# Reshaping a Minibinder Against Cytochrome c

Our target was a cytochrome c from Alphaproteobacteria, a member of a family of heme proteins known for carrying electrons. The site lay mostly on helices, where glycines and alanines sat among larger hydrophobic and charged residues, and it extended into neighboring loops.

Here is the target's sequence: MKRMLILSAVGLLCLGGAANAQGAPEALVKARQAGMILSGNVVGGIKAAIDAGQAPSTQRGAVRGLARWAHTLPDLFPEGTDPDTVDTGAKPAVWTDRAGFNAKAAEFSAAVDRLSQLSQGDDAAAFSAQWATVRAGCQSCHSVYKD

We began with this 70-residue minibinder: DDFDFFDSFEDAEKAARERSGGGPEEKFEDDNTSVYFYPPKDKKDKKKSPYALFERKVGDKTYYSIVPFW

In silico complex, binder last:
Amino acid sequence: MKRMLILSAVGLLCLGGAANAQGAPEALVKARQAGMILSGNVVGGIKAAIDAGQAPSTQRGAVRGLARWAHTLPDLFPEGTDPDTVDTGAKPAVWTDRAGFNAKAAEFSAAVDRLSQLSQGDDAAAFSAQWATVRAGCQSCHSVYKD
Amino acid sequence: DDFDFFDSFEDAEKAARERSGGGPEEKFEDDNTSVYFYPPKDKKDKKKSPYALFERKVGDKTYYSIVPFW
């Protein structure tokens, strides 16, 4: 008898949580758009620092932040945030070709991880070349999955 | 290319207006960075994207870039 009462209380809490999660698809789209603005500022700031002759180590914190966003990015496109449901510039292909989208997101996050590794050293030329690879990863995804 | 860099505010803004199909609606600035937002004028035009324009001061130089968000 005591074990059955505990299970009933847990069930009620789960229902409350599920209802709240379903009510914010527009907020999630705004959050990923803000992430793209913020990450664009970070990528542009790294370029400016490279062009100003600053060492890769000055960008260590910025690249670490970019890496965290890059690894989270594919999770910001759940079902229910598609252009048939909410106002977004994401193409339906994000969901209809989910494996292709996830593969490009993984290539991008790997490129950012390598940029982060290079920021810990003193090879400015390698850091600059890897920055260009990261930027190309933005365009690679945009050309397939953005309106 | 969607994420792009420019030598002047004029060139960056021209690209942001062309690619968004709109004009600046918001501006935020601090000592070293200004951000301008270019939402599409016509949301039904799927060939246009909202853009952010970044103006960054690093030493004596200013750097300009634009990025879409979607």

Every structure and every change in binding you will meet here was computed, and none was measured at the bench. Each variant was made from the best design so far, which we will call the incumbent, and its replacements were carried forward only if it took over that role.

## 1. Phe54→Leu

We start on the binder's fourth strand, where Phe54→Leu was disfavored by the calculation. The phenylalanine had rested against target Ile37 and Asn41. Leucine kept Asn41 but exchanged Ile37 for Gly40, and nearby binder Arg56 lost some of its packing. In this setting, the ring may have helped seat its neighbor.

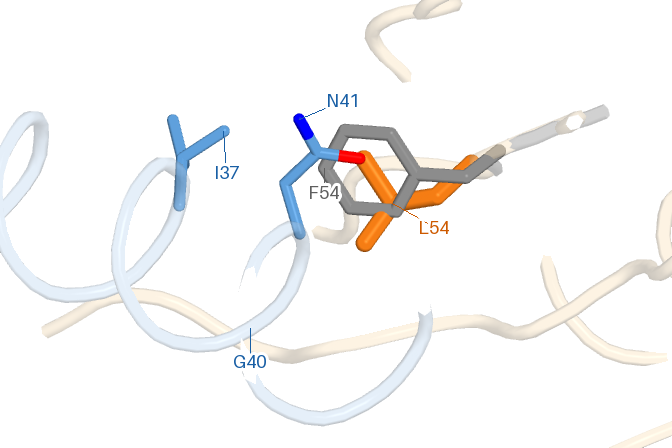
Phe54→Leu beside target Ile37, Gly40 and Asn41, with the old side chain gray, the new one orange and target residues blue. Here and below, any dashes link polar atoms that lie close in one sampled model; some don't hold up in repeat predictions, and the text doesn't count them.

## 2. Gly59→Asp

The loop replacement Gly59→Asp left the calculation essentially indifferent, so the starting design stayed. Glycine had made no lasting contact, and aspartate only grazed target Ala52, probably too peripheral a position for the new charge to matter.

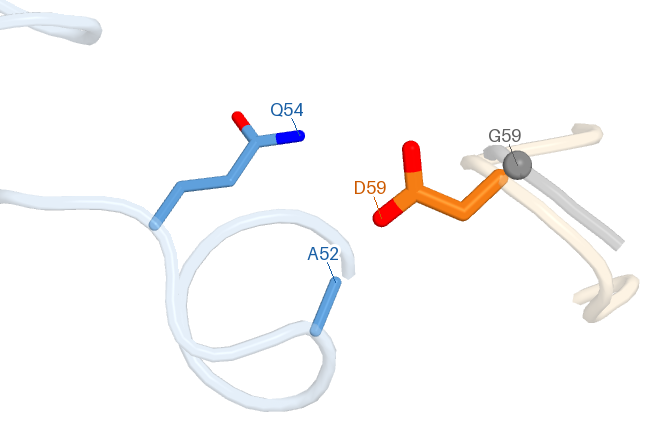
Gly59→Asp near target Ala52 and Gln54.

## 3. Asp2→Tyr and Phe54→Trp

The calculation disfavored the pairing of Asp2→Tyr with Phe54→Trp. In the binder's opening loop, aspartate had formed a salt bridge with target Lys146 and hydrogen bonds with His142 and Gln139; tyrosine merely leaned on Gln139. Tryptophan kept the old ring's partners and added a hydrogen bond to the backbone of target Ile37. The lost polar contacts were a plausible cause, though we cannot separate the two replacements.

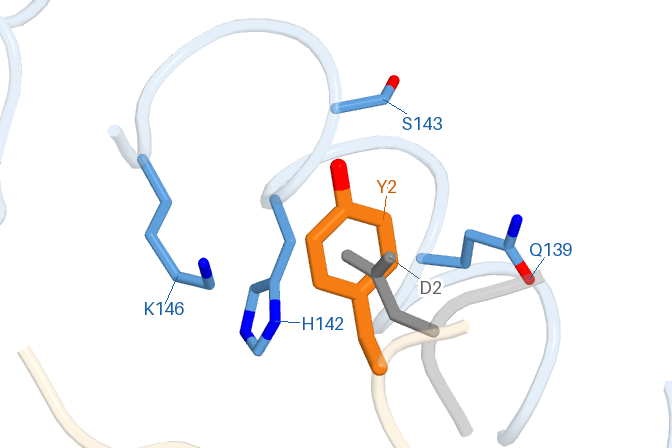
Asp2→Tyr with target Gln139, His142, Ser143 and Lys146.

## 4. Phe37→Leu

On the third strand, Phe37→Leu was favored by the calculation and gave us a new incumbent. Leucine only brushed target Ile37, where the ring had packed, but binder Ala52 now reached that isoleucine and binder Phe54 reached target Gly40. Perhaps trimming one side chain let its neighbors settle closer.

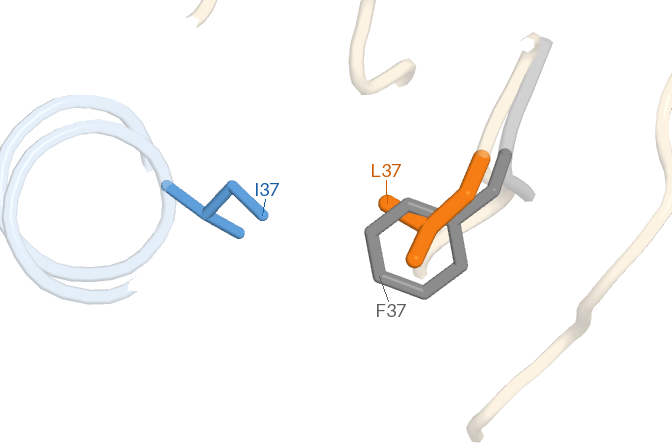
The binder's Phe37→Leu opposite the target's Ile37.

## 5. Phe54→Leu

With binder Leu37 in place, Phe54→Leu was again disfavored. As before, leucine touched target Gly40 and Asn41 but let go of Ile37. Binder Arg56 also slipped off target Gly44, and binder Asp1 lost its salt bridge to target Arg135. This incumbent apparently still benefited from the ring's reach.

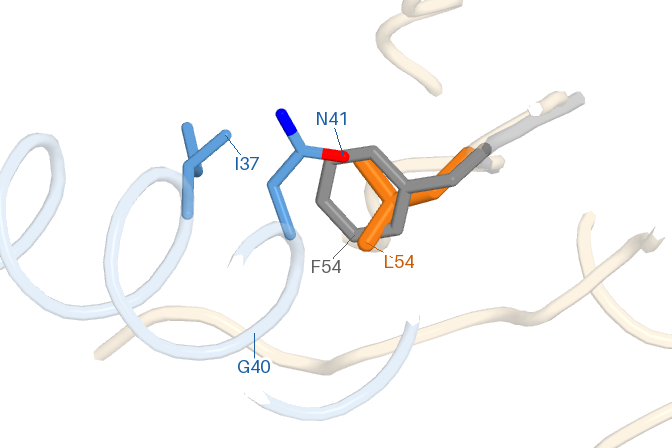
Phe54→Leu alongside target Ile37, Gly40 and Asn41.

## 6. Trp70→Phe

Now to the binder's C-terminus, where the calculation disfavored Trp70→Phe. Tryptophan had nestled among target Met36, Phe77, Gly89, Ala90, Cys141, His142, Tyr145 and Lys146. Phenylalanine retained much of this, but lost Cys141, Tyr145 and a hydrogen bond to His142. A smaller ring without the indole NH probably satisfied this pocket less completely.

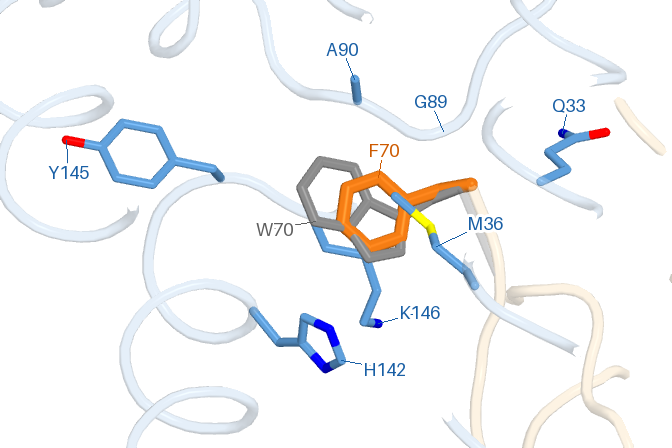
Trp70→Phe among target residues including Met36, His142 and Tyr145.

## 7. Phe5→Leu

Phe5→Leu, on the first strand, was disfavored by the calculation. The ring had spanned target Gly44, Lys47 and Trp131, whereas leucine held only Lys47. Binder Phe3 picked up packing with target Trp131 and Arg135, but that seemingly could not make up for the missing aromatic surface.

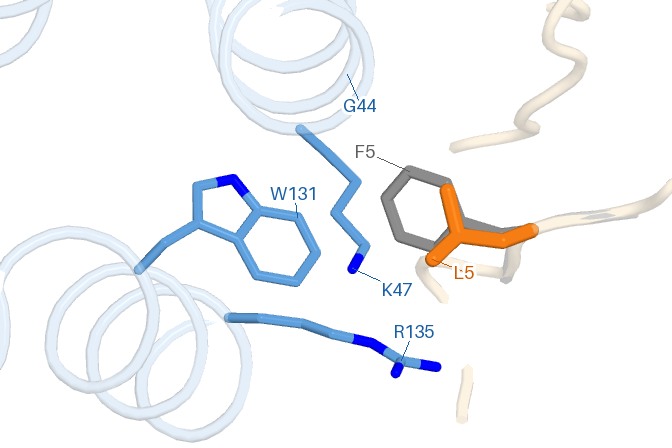
Phe5→Leu facing target Gly44, Lys47, Trp131 and Arg135.

## 8. Phe3→Tyr and Pro68→Ser

Together, Phe3→Tyr and Pro68→Ser were strongly disfavored. Tyrosine preserved the opening loop's packing against target Gly40 and Val43 and added hydrogen bonds to the backbone of Gly40 and Gly44. On the fifth strand, serine kept target Lys146 but lost proline's contact with His142, while binder Asp1 came away from target Arg135 and Gln139. Either replacement could have been responsible, but notice that new hydrogen bonds did not guarantee a better prediction.

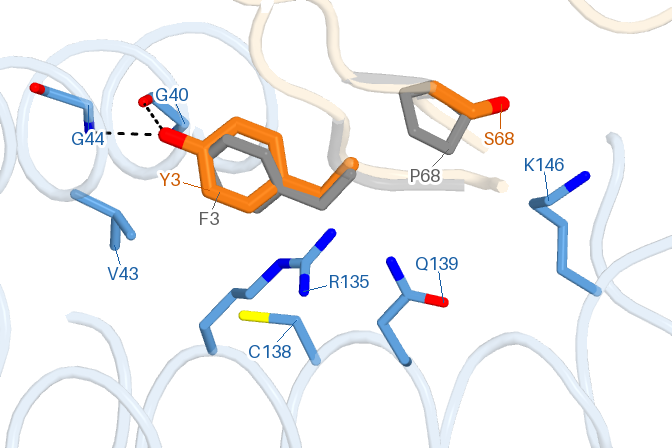
Phe3→Tyr and Pro68→Ser with target residues including Gly40, Gly44, Arg135 and Lys146.

## 9. Phe3→Glu

The calculation disfavored the single replacement Phe3→Glu. Phenylalanine had covered target Gly40 and Val43 and made a backbone hydrogen bond to Arg135. Glutamate hardly reached that arginine, and binder Asp1 and Asp2 both lost hold of target Gln139. A carboxylate was probably a poor substitute on this nonpolar patch.

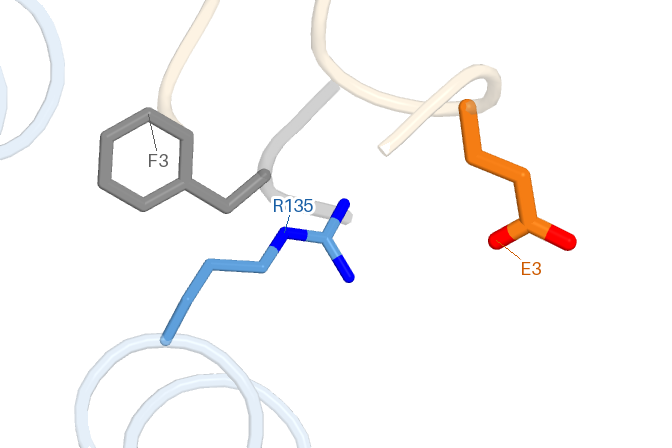
Phe3→Glu near target Arg135, with the old binder superimposed on the new pose.

## 10. Pro68→Ile and Trp70→Ala

The variant combining Pro68→Ile and Trp70→Ala was heavily disfavored by the calculation. Proline had lain against target His142 and Lys146, beside the tryptophan's pocket. The new binder could not be placed reliably, so we have no contacts to compare. Emptying the pocket was a reasonable suspect, although losing proline's rigidity may also have counted.

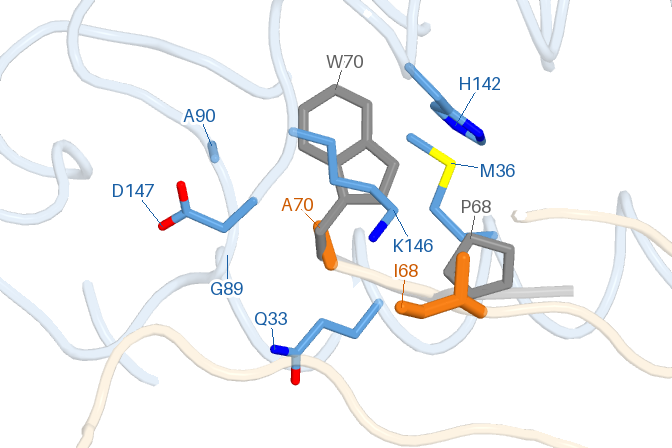
Pro68→Ile and Trp70→Ala with target residues including Met36, His142 and Lys146.

## 11. Phe69→Leu

In the binder's tail, Phe69→Leu was strongly disfavored. The ring had lain across target Gln33, Met36 and Ile37, and with leucine no trustworthy arrangement emerged. Since both side chains are hydrophobic, the result suggested that ring size or shape mattered here.

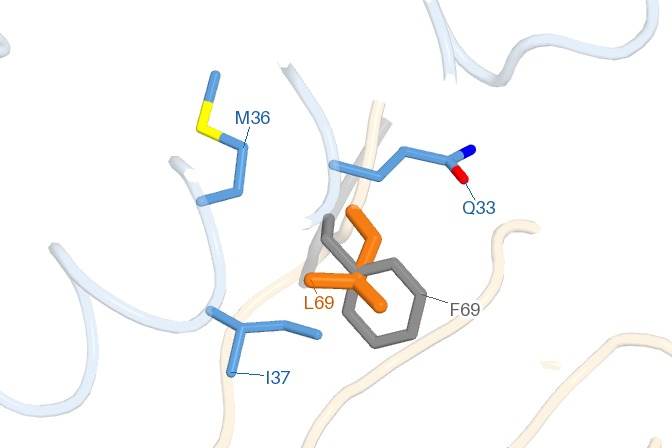
Phe69→Leu with target Gln33, Met36 and Ile37.

## 12. Val35→Ile and Val67→Phe

The calculation favored Val35→Ile with Val67→Phe, and both entered the incumbent. Position 35, on the third strand, simply traded a glancing contact with target Ile37 for one with Asn41. On the fifth strand, valine had touched only target Gly40, while phenylalanine also reached Met36, Cys138 and His142. Glycine leaves a hollow on a helix that a ring can cover, which probably helped, though this variant did not isolate the effect.

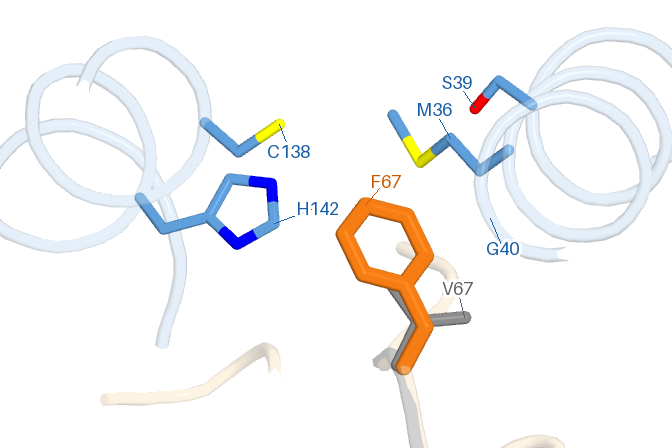
Val67→Phe beside target Met36, Ser39, Gly40, Cys138 and His142.

## 13. Ile35→Met and Lys46→Arg

Next came Ile35→Met and Lys46→Arg, a pair the calculation disfavored. Methionine settled against target Ile37, and the loop arginine added a salt bridge to target Asp147, which lysine had only touched, plus a hydrogen bond to the backbone of Thr88. Meanwhile binder Leu37, Ser49 and Arg56 lost contacts with target Ile37, Asp147 and Asn41, respectively. The newcomers may have gained at their neighbors' expense.

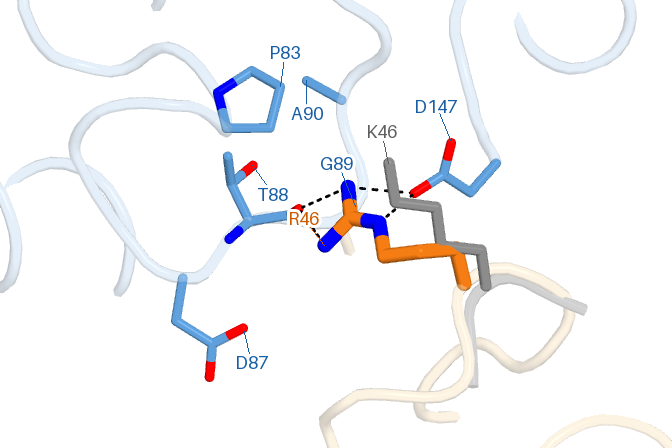
Lys46→Arg near target residues including Asp87, Thr88 and Asp147.

## 14. Phe54→Leu and Phe69→Tyr

Made together, Phe54→Leu and Phe69→Tyr were favored by the calculation, and this variant became the incumbent. Leucine kept target Asn41 and exchanged Ile37 and Gly40 for Gly44. Tyrosine held target Gln33 and Ile37 but released Met36. Elsewhere, binder Ile35 gained packing with target Asn41, and binder Arg56 with target Ala48.

Why did leucine fare differently this time? The contacts did not settle it. Binder Phe67 now lay over target Ile37, Gly40 and Asn41, perhaps making the ring at 54 dispensable, or the tyrosine may have outweighed a continuing cost.

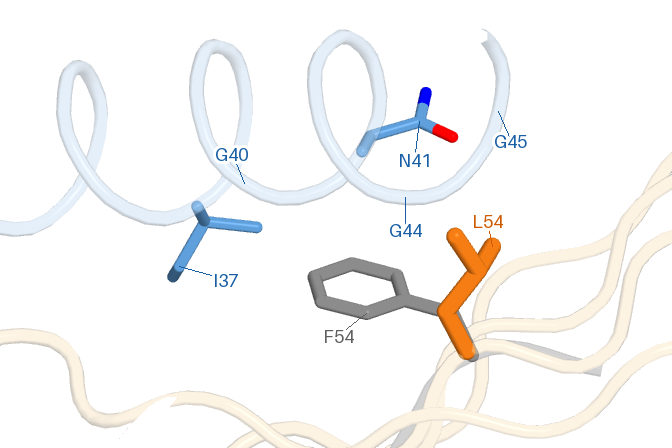
Phe54→Leu along target Ile37, Gly40, Asn41, Gly44 and Gly45.

## 15. Phe67→Ile

Back on the fifth strand, the calculation strongly disfavored Phe67→Ile. Isoleucine retained target Gly40 but lost Ile37 and Asn41, and contacts shifted around the binder's N-terminus. This lone replacement supported the idea that a broad ring suited the surface around that glycine better than a branched chain did.

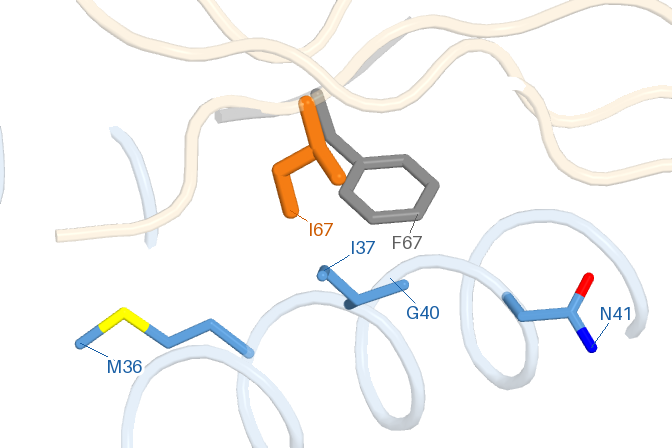
Phe67→Ile opposite target Met36, Ile37, Gly40 and Asn41.

## 16. Phe3→Trp and Leu37→Lys

Phe3→Trp with Leu37→Lys was disfavored by a wide margin. Tryptophan kept target Gly40, Val43 and the backbone hydrogen bond to Arg135, losing Gly44, while lysine touched target Ile37 as leucine had. Such modest changes did not explain so large a drop. Extra bulk at binder position 3, or a charge beside a hydrophobic residue, might have contributed.

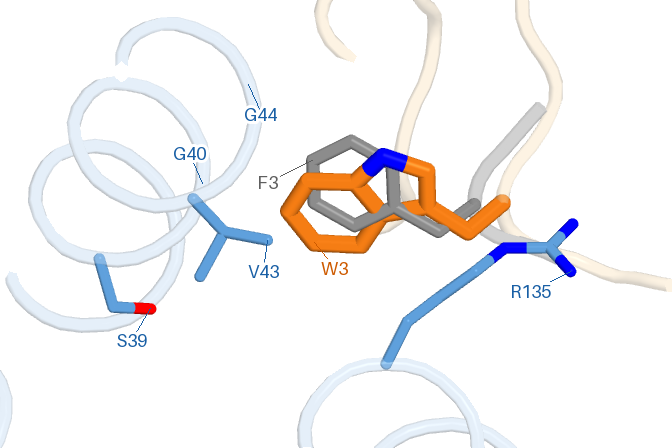
Phe3→Trp with target Ser39, Gly40, Val43, Gly44 and Arg135.

## 17. Arg56→Leu and Trp70→Phe

When Arg56→Leu accompanied Trp70→Phe, the calculation strongly disfavored the result. From the fourth strand, arginine had hydrogen-bonded to both the side chain and backbone of target Asn41, which a leucine side chain cannot do. Tryptophan had likewise bonded to target His142. Losing both attachments may have compounded the damage, but the modelled complex was too uncertain to tell.

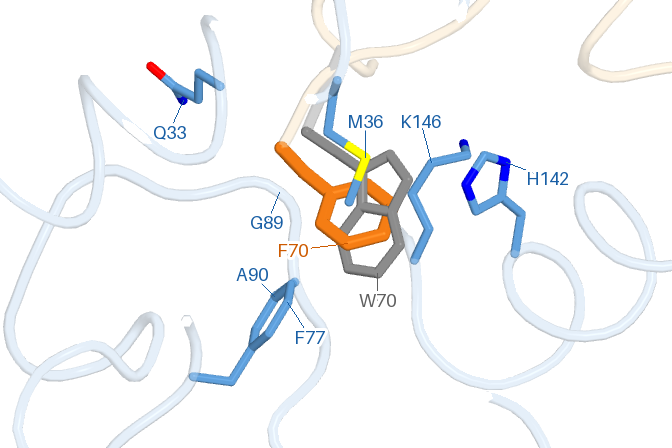
Trp70→Phe with target residues including Met36, Phe77 and His142.

## 18. Phe67→Val

Phe67→Val, which restored the starting residue, was heavily disfavored by the calculation. Like isoleucine, valine held target Gly40 without reaching Ile37 or Asn41, and binder Leu54 also lost target Gly44. Again, the ring's wider coverage seemed to be what was missing.

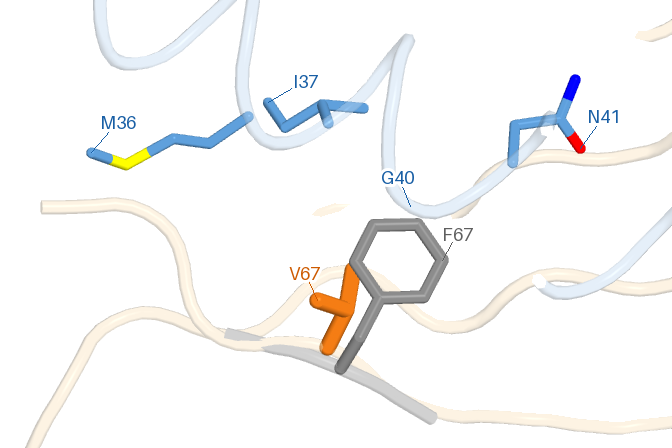
Phe67→Val facing target Met36, Ile37, Gly40 and Asn41.

## What the target asked of a binder

The best design was variant 14, carrying Val35→Ile, Phe37→Leu, Phe54→Leu, Val67→Phe and Phe69→Tyr. The calculation favored it greatly over the start and predicted its interface with confidence.

Here is its sequence: DDFDFFDSFEDAEKAARERSGGGPEEKFEDDNTSIYLYPPKDKKDKKKSPYALLERKVGDKTYYSIFPYW

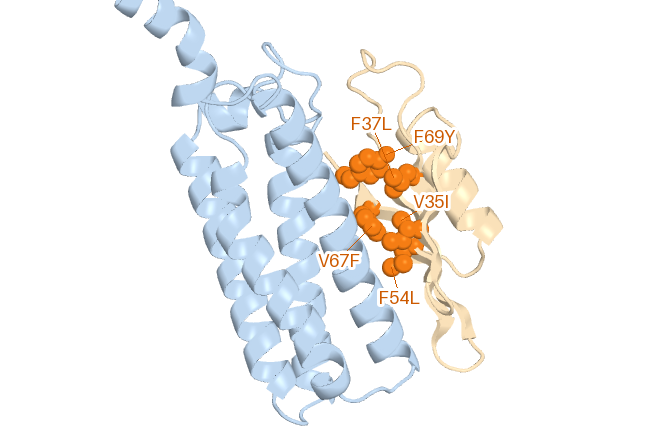
The whole final complex, with the target pale blue, the binder pale orange and side chains that differ from the start as orange spheres.

So what should we take away? Above all, the predictions favored aromatic side chains near both ends of the binder. Phe3 and Phe67 covered the target helix around Gly40, Phe5 met target Lys47 and Trp131, and Trp70 filled the pocket by target Met36 and His142. Position 69 took phenylalanine or, in the final pairing, tyrosine against target Gln33 and Ile37. Bigger was not always better, however: leucine was preferred to phenylalanine at binder position 37, and was accepted at 54 only alongside other replacements.

Around that core, the favored designs kept binder Asp1 and Asp2 opposite target Arg135 and Lys146, Arg56 bonded to target Asn41, and Pro68 against target His142, although none of these was tested alone. The predictions argued against a negative charge at binder position 3, aliphatic substitutes at 5, 67 or 69, and a smaller residue at 70. They also cautioned against counting a new hydrogen bond or salt bridge as progress before checking what its neighbors had given up.